Q: The target is the putative glutamine amidotransferase MTH_191 from Methanothermobacter thermautotrophicus.

Target sequence: CGIAGVVYKDGKLHSVGADMTRMLHALQHRGPDSAGFAIYGGLGLEENDYLLNIEVKDKPGLLDMVKETVELVSPIGSDEVIPSVENHIIYRCRITLESFSQLKPLIMDIDSIDDVIVLNGSHSFEMIKDVGSVLEIADRYDTWSKKGTHAIGHTRFSTESIVDRYHAHPFQSYIIPDITVVHNGQITNYWKIREPLERKGHIFETNNDTECIVHYVADKLASGYSLEEALEQSVKDMDGPFSYIVGTPQGVGIAKDQLGLRPGVMAENDEVFAVASEEVSLREVMDTSEVEQISPGEVRVYEI

Starting nanobody: EVQLVESGGGLVQPGGSLRLSCAASGFTFSDYVMSWYRQAPGKGRELVANISTGGTTDYADSVKGRFTISRDNAKNTLYLQMNSLRPEDTAVYYCVAKIWNLNGYSQYWGQGTLVTVSS

Co-folded model of the target and the binder:
Amino acid sequence: CGIAGVVYKDGKLHSVGADMTRMLHALQHRGPDSAGFAIYGGLGLEENDYLLNIEVKDKPGLLDMVKETVELVSPIGSDEVIPSVENHIIYRCRITLESFSQLKPLIMDIDSIDDVIVLNGSHSFEMIKDVGSVLEIADRYDTWSKKGTHAIGHTRFSTESIVDRYHAHPFQSYIIPDITVVHNGQITNYWKIREPLERKGHIFETNNDTECIVHYVADKLASGYSLEEALEQSVKDMDGPFSYIVGTPQGVGIAKDQLGLRPGVMAENDEVFAVASEEVSLREVMDTSEVEQISPGEVRVYEI
Amino acid sequence: EVQLVESGGGLVQPGGSLRLSCAASGFTFSDYVMSWYRQAPGKGRELVANISTGGTTDYADSVKGRFTISRDNAKNTLYLQMNSLRPEDTAVYYCVAKIWNLNGYSQYWGQGTLVTVSS
Repeated sequence: CGIAGVVYKDGKLHSVGADMTRMLHALQHRGPDSAGFAIYGGLGLEENDYLLNIEVKDKPGLLDMVKETVELVSPIGSDEVIPSVENHIIYRCRITLESFSQLKPLIMDIDSIDDVIVLNGSHSFEMIKDVGSVLEIADRYDTWSKKGTHAIGHTRFSTESIVDRYHAHPFQSYIIPDITVVHNGQITNYWKIREPLERKGHIFETNNDTECIVHYVADKLASGYSLEEALEQSVKDMDGPFSYIVGTPQGVGIAKDQLGLRPGVMAENDEVFAVASEEVSLREVMDTSEVEQISPGEVRVYEI
Repeated sequence: EVQLVESGGGLVQPGGSLRLSCAASGFTFSDYVMSWYRQAPGKGRELVANISTGGTTDYADSVKGRFTISRDNAKNTLYLQMNSLRPEDTAVYYCVAKIWNLNGYSQYWGQGTLVTVSS
């Protein structure tokens, strides 16, 4: 598995989709089976507008059922259908809600339709995740043209036990808006972290340890921690070899376990900050100037 | 306009107590996580205590068992009860309102109130 992040410091739109595509492609060493992107800052949605991202089996009448369910809550603005593999389409639509608190209930209503899975709903970022190689996904979704201020991404090798769109990184929590996580490694005390979150009302859709990370971070943020404080606490509470990147509407955060067992490098110049599992990935978005290893237990936050 | 006004600071002997208050206006108080931070001379700002919208509290290790954060949503007021004060508690204490919304994280800081613990 490989993870990457890029942040443009000026807060203006840049070709971060192209950047992330090149960074993730450089991390794919063999038989890739999935990739994922969270691309922030380029959607330009109005206040209270959201983008829904829905996997729909390609069969007659099913997309119409999805649209009808959405339309009980919101008129559909712009939308698109993207053909995908394994007899599925990806349906994307813009909607307007009275408040963020309506988003998760709507997602749950759509998820109740057989052969339909909501991949995410968001305001400030576009999530792209699918099966296939980075270049196949880039062509399918045209990641090359996507603009934004910052992005995070993940690529995965075929040795993983579950390979589908829903279990690909990034993962998202709906306790607070628009927090995403990509992760490399393992959380060995996973159930110790998950049980208190479930008692607080967090709903877990998978048994993936990356979902546990995003819920943990979101819970700390909702409790009033800054991003840096949340990440610092995660390093103390979580066991195992891990490196993760958090995406937020304001930037990215990076955390590495106290033993420092997973690879990770970062670099920064006047224009951009970048982080990746390997140096070859960083070189896709900046010079080969001084590259910094992420130290054991290190937390780093870049906000625009 | 968001306003946070702290009061209740002052000079107190070691082992003494103080109660800080923070009057809030210009926003829907019950929607915000409320915190106390402090800054000792020559040091950075540190979190002292948090209280969530639902009333769940969290404390820095250095103050656990001695300080109590509370909120009164009907009066738009945040409190910090400080007992068994020590010289190392000397700092400017800040009231902070925090929210995570669609544009990300926002926080608002009061002007601070000085607490001096000395004999």

A: All structures and binding outcomes here are computed predictions, not laboratory measurements.

Q: Numbering each chain sequentially, what happens with the binder substitutions N50W in CDR2 and K98Q in CDR3?

A: Together they are predicted to destabilize the complex greatly. In the starting design, our reference, N50 grazes target S223 and G224, while K98 hydrogen-bonds to the G224 backbone. The variant has no reliable pose. Tryptophan may crowd this loop, or glutamine may fall short of it, but their effects cannot be separated.

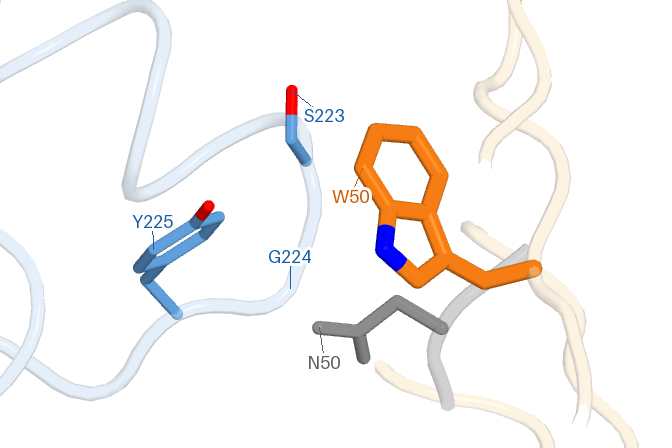
N50W beside target S223, G224 and Y225, with the old side chain gray, the new one orange and target residues blue. Dashes in these pictures mark polar contacts in a single prediction; some don't hold up in repeat predictions, and the text doesn't count them.

Q: What about N50S with D58L, both in CDR2?

A: This variant is predicted to bind far worse and cannot be placed reliably. Serine shortens a lightly engaged side chain, while leucine cannot reproduce D58's hydrogen bond to target Y225. That loss is a plausible cause, though not an isolated one.

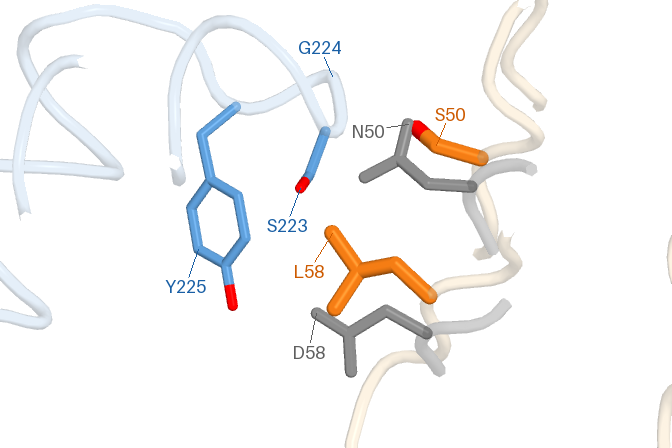
N50S and D58L near target S223, G224 and Y225.

Q: How does G104W in CDR3 fare?

A: It comes out about level in the prediction, so the reference stays. Glycine skims target P249 and Q250, whereas tryptophan packs against them and I176, I179, L221 and T248, and hydrogen-bonds to target E303. The binder's framework gains packing too, but its V33 packing and D58 hydrogen bond disappear, perhaps cancelling the gains.

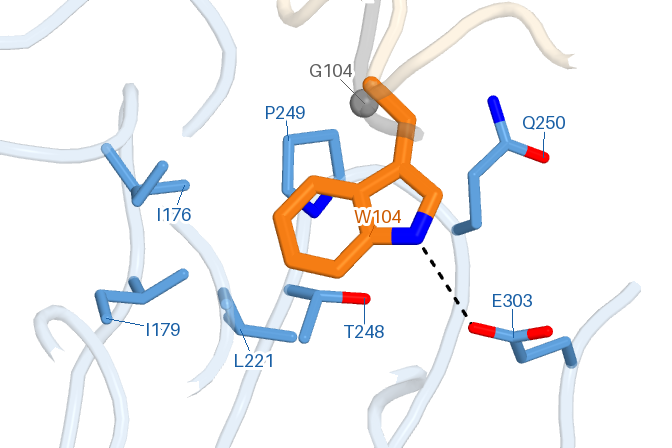
G104W among target I176, I179, L221, T248, P249, Q250 and E303.

Q: And N50G with T56E in CDR2?

A: The pair is predicted to improve binding and becomes the reference. G50 only brushes target S223, and E56 just reaches target K200, where threonine had no steady contact. Binder V33 shifts its packing from target G224 to A222, and framework Y37 gains contacts with target G224 and E229. Glycine may allow a closer fit and glutamate may attract the lysine, but neither can be credited alone.

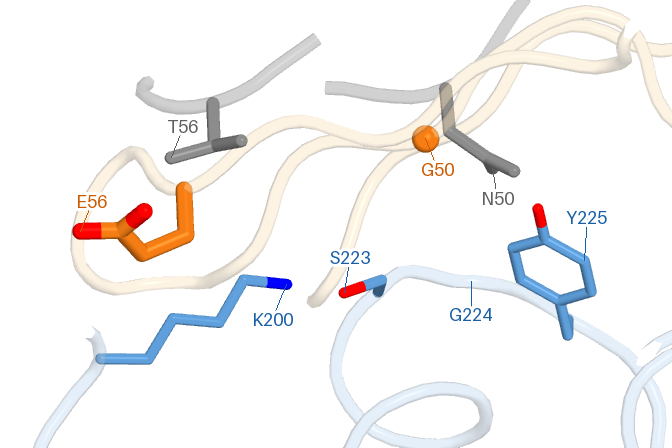
N50G and T56E with target K200, S223, G224 and Y225.

Q: What does W100V in CDR3 do?

A: It is computed to be highly unfavorable. The reference's tryptophan rests against target I176 and L221; with valine, no dependable pose emerges. Although hydrophobic, valine is probably too small to cover this patch.

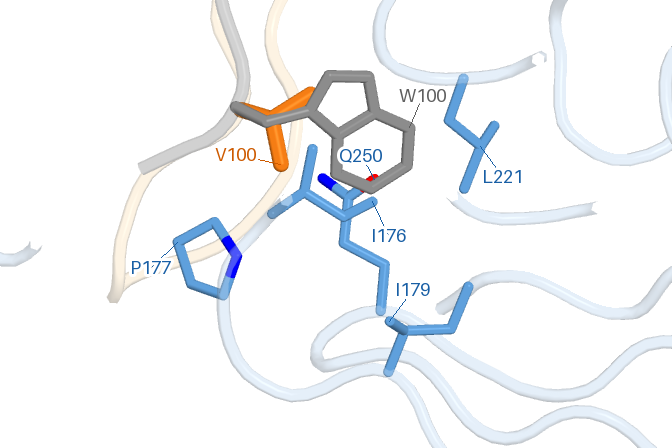
W100V facing target I176, P177, I179, L221 and Q250.

Q: How about K98W?

A: Predicted binding is essentially unchanged, and lysine stays. Tryptophan gives up the hydrogen bond to the target's G224 backbone but packs against G224 and S226. New hydrogen bonds from binder Y37, Y105 and the L47 backbone may help compensate.

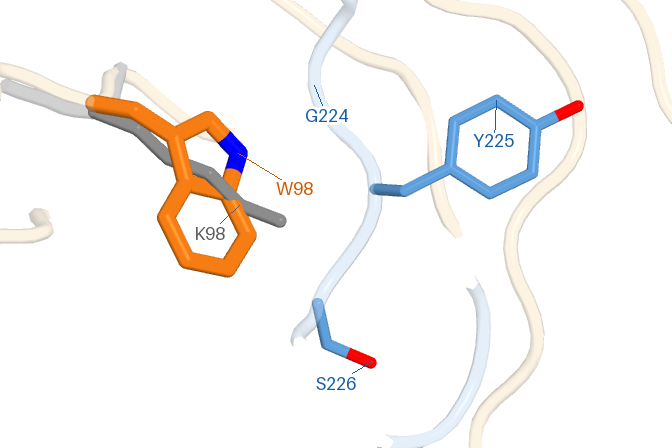
K98W beside target G224, Y225 and S226.

Q: In CDR1, what is the effect of V33H?

A: It is predicted to impair binding severely. Valine sits against target A222 and S223 at the end of a helix, whereas the variant has no trustworthy pose. A larger, more polar ring may not fit there.

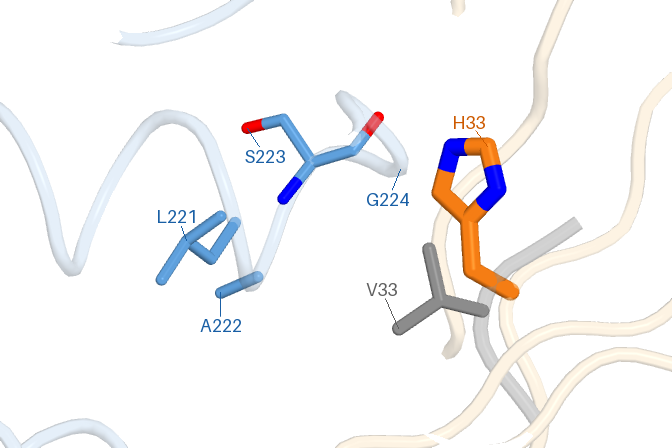
V33H near target L221, A222, S223 and G224.

Q: And K98R?

A: It comes out far ahead in the prediction and becomes the reference. Arginine keeps the hydrogen bond to the target's G224 backbone while moving its packing from G224 to S226. Binder Y105 gains a hydrogen bond to target E303, and binder Y37 loses its bond to G224. Arginine's long reach and flat tip may let it combine lysine's backbone bond with tryptophan's S226 contact.

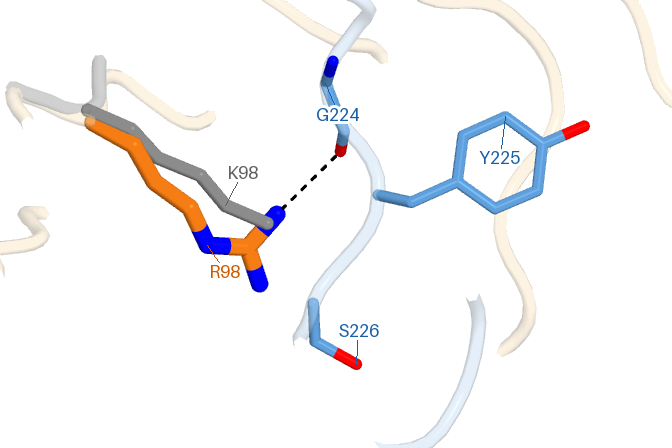
K98R beside target G224, Y225 and S226.

Q: What follows from N103S in CDR3?

A: The substitution is computed to be roughly neutral and is not kept. Asparagine lightly touches target H123, P249 and Q250, and the shorter serine grazes only P249 and Q250. Such marginal contacts probably leave little to lose.

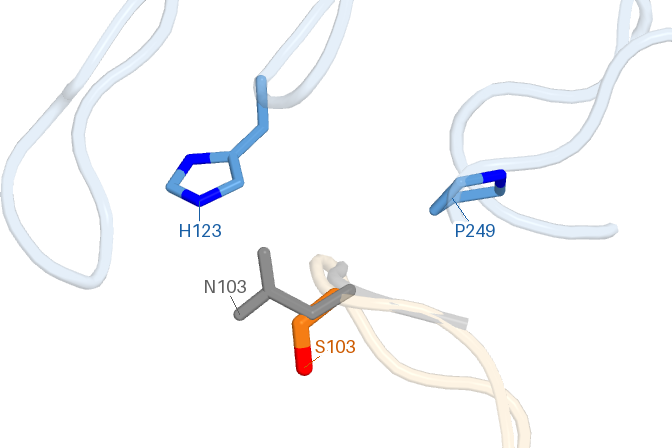
N103S near target H123 and P249.

Q: What about N101L in the same loop?

A: The prediction is about even, so asparagine remains. Either side chain only skims target P177. Binder Y37, W100 and N103 gain hydrogen bonds while D58 and Y105 lose theirs to target Y225 and E303, possibly a balanced trade.

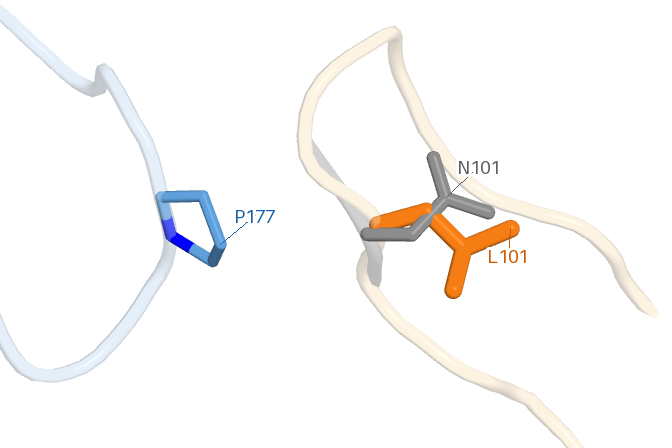
N101L next to target P177.

Q: How does Y105H in CDR3 compare?

A: It is predicted to bind about as well, leaving the reference unchanged. Histidine preserves the packing and backbone hydrogen bond with target Q250, and swaps tyrosine's bond to target E303 for another to Q250. Binder D58 loses its bond to target Y225 and nears the like-charged target D219. The retained hold on Q250 may be why either ring serves.

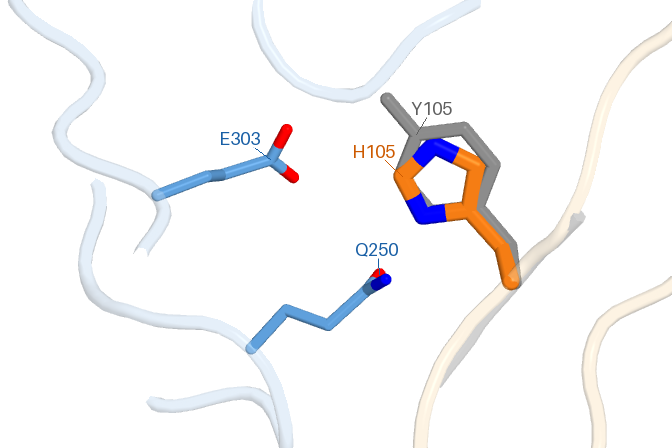
Y105H with target Q250 and E303.

Q: And N101H?

A: This is predicted to stabilize the complex slightly, and it becomes the reference. Like asparagine, histidine hardly touches target P177, so its own contacts do not explain the gain. Binder W100 adds a hydrogen bond to the target's L221 backbone, and binder N103 bonds to target H123. Leucine brings these too, but histidine also preserves the D58 and Y105 bonds, which may give it the edge.

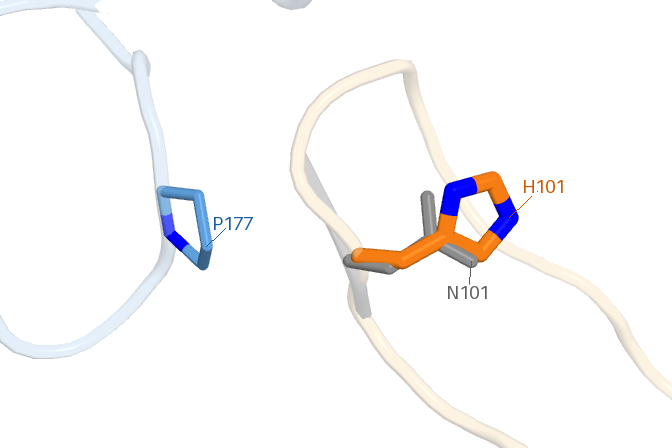
N101H next to target P177.

Q: What happens with V33Y?

A: It falls far behind in the prediction. Where valine meets target A222 and S223, tyrosine packs against I176, L221 and A222. Despite new contacts from binder Y37 and E56, hydrogen bonds from binder D58, W100 and N103 vanish, and D58 approaches target D219. The ring may intrude on the patch W100 uses; together with V33H, this suggests limited room.

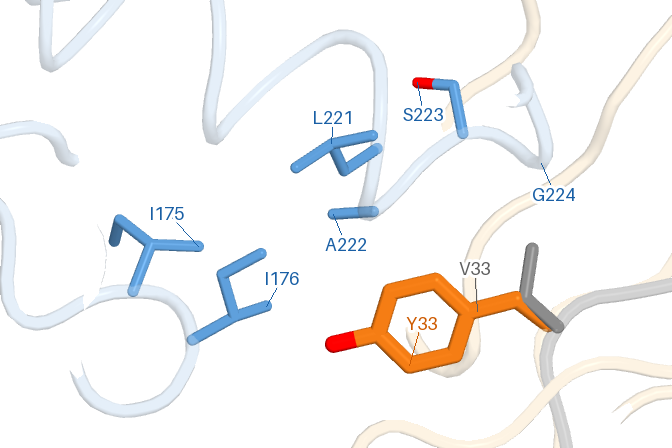
V33Y among target I175, I176, L221, A222, S223 and G224.

Q: What about S35H in CDR1 with Y105I?

A: The pair is computed to be strongly unfavorable, with no credible pose. In the reference, S35 brushes target G224, and Y105 engages target Q250 and E303. Histidine may crowd the loop, and isoleucine's side chain cannot bond to E303; either or both could be responsible.

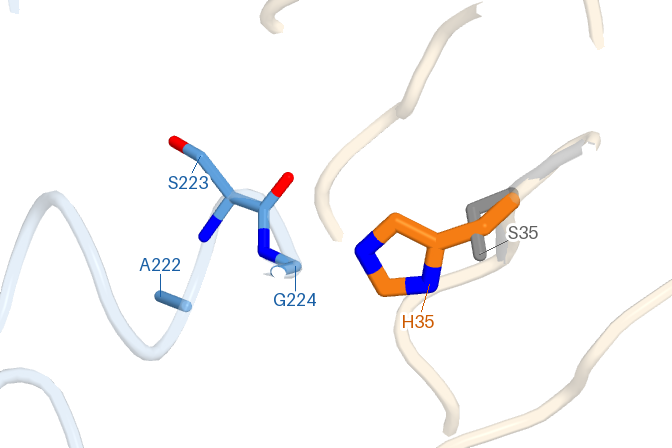
S35H near target A222, S223 and G224, with the old binder laid onto the new pose.

Q: Which variant ranks highest overall?

A: The one carrying N50G, T56E, K98R and N101H. It is predicted to bind far better than the starting design, with a confidently modelled interface.

Its sequence: EVQLVESGGGLVQPGGSLRLSCAASGFTFSDYVMSWYRQAPGKGRELVAGISTGGETDYADSVKGRFTISRDNAKNTLYLQMNSLRPEDTAVYYCVARIWHLNGYSQYWGQGTLVTVSS

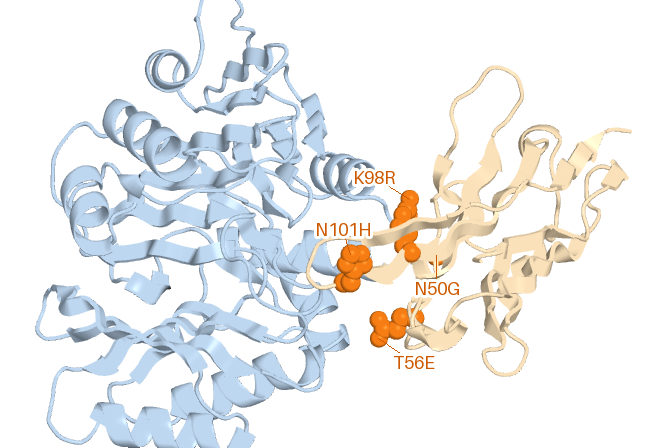
The final complex, with the target pale blue, the binder pale orange and side chains that differ from the start as orange spheres.

Q: What does this target want from a binder?

A: The predictions favor large hydrophobic side chains in CDR3: W100 against target I176 and L221, and L102, never varied, against target Y50, F100, H123 and P177. At binder position 98 they favor arginine, which bonds to the target's G224 backbone and lies against S226. Tyrosine or histidine at 105 holds target Q250, and histidine at 101 offers a slight, apparently indirect benefit.

Elsewhere in the modelled interface, binder D58 forms a salt bridge with target K220 and a hydrogen bond with Y225, while framework Y37 and L47 meet target E229 and Y225, respectively. Binder G50 and E56 are favored as a pair, along with compact valine at 33.

The predictions argue against rings at binder position 33, against shrinking W100, and against the combinations N50W with K98Q, N50S with D58L, and S35H with Y105I. Extra contacts, as with G104W, need not improve predicted binding when existing ones are lost.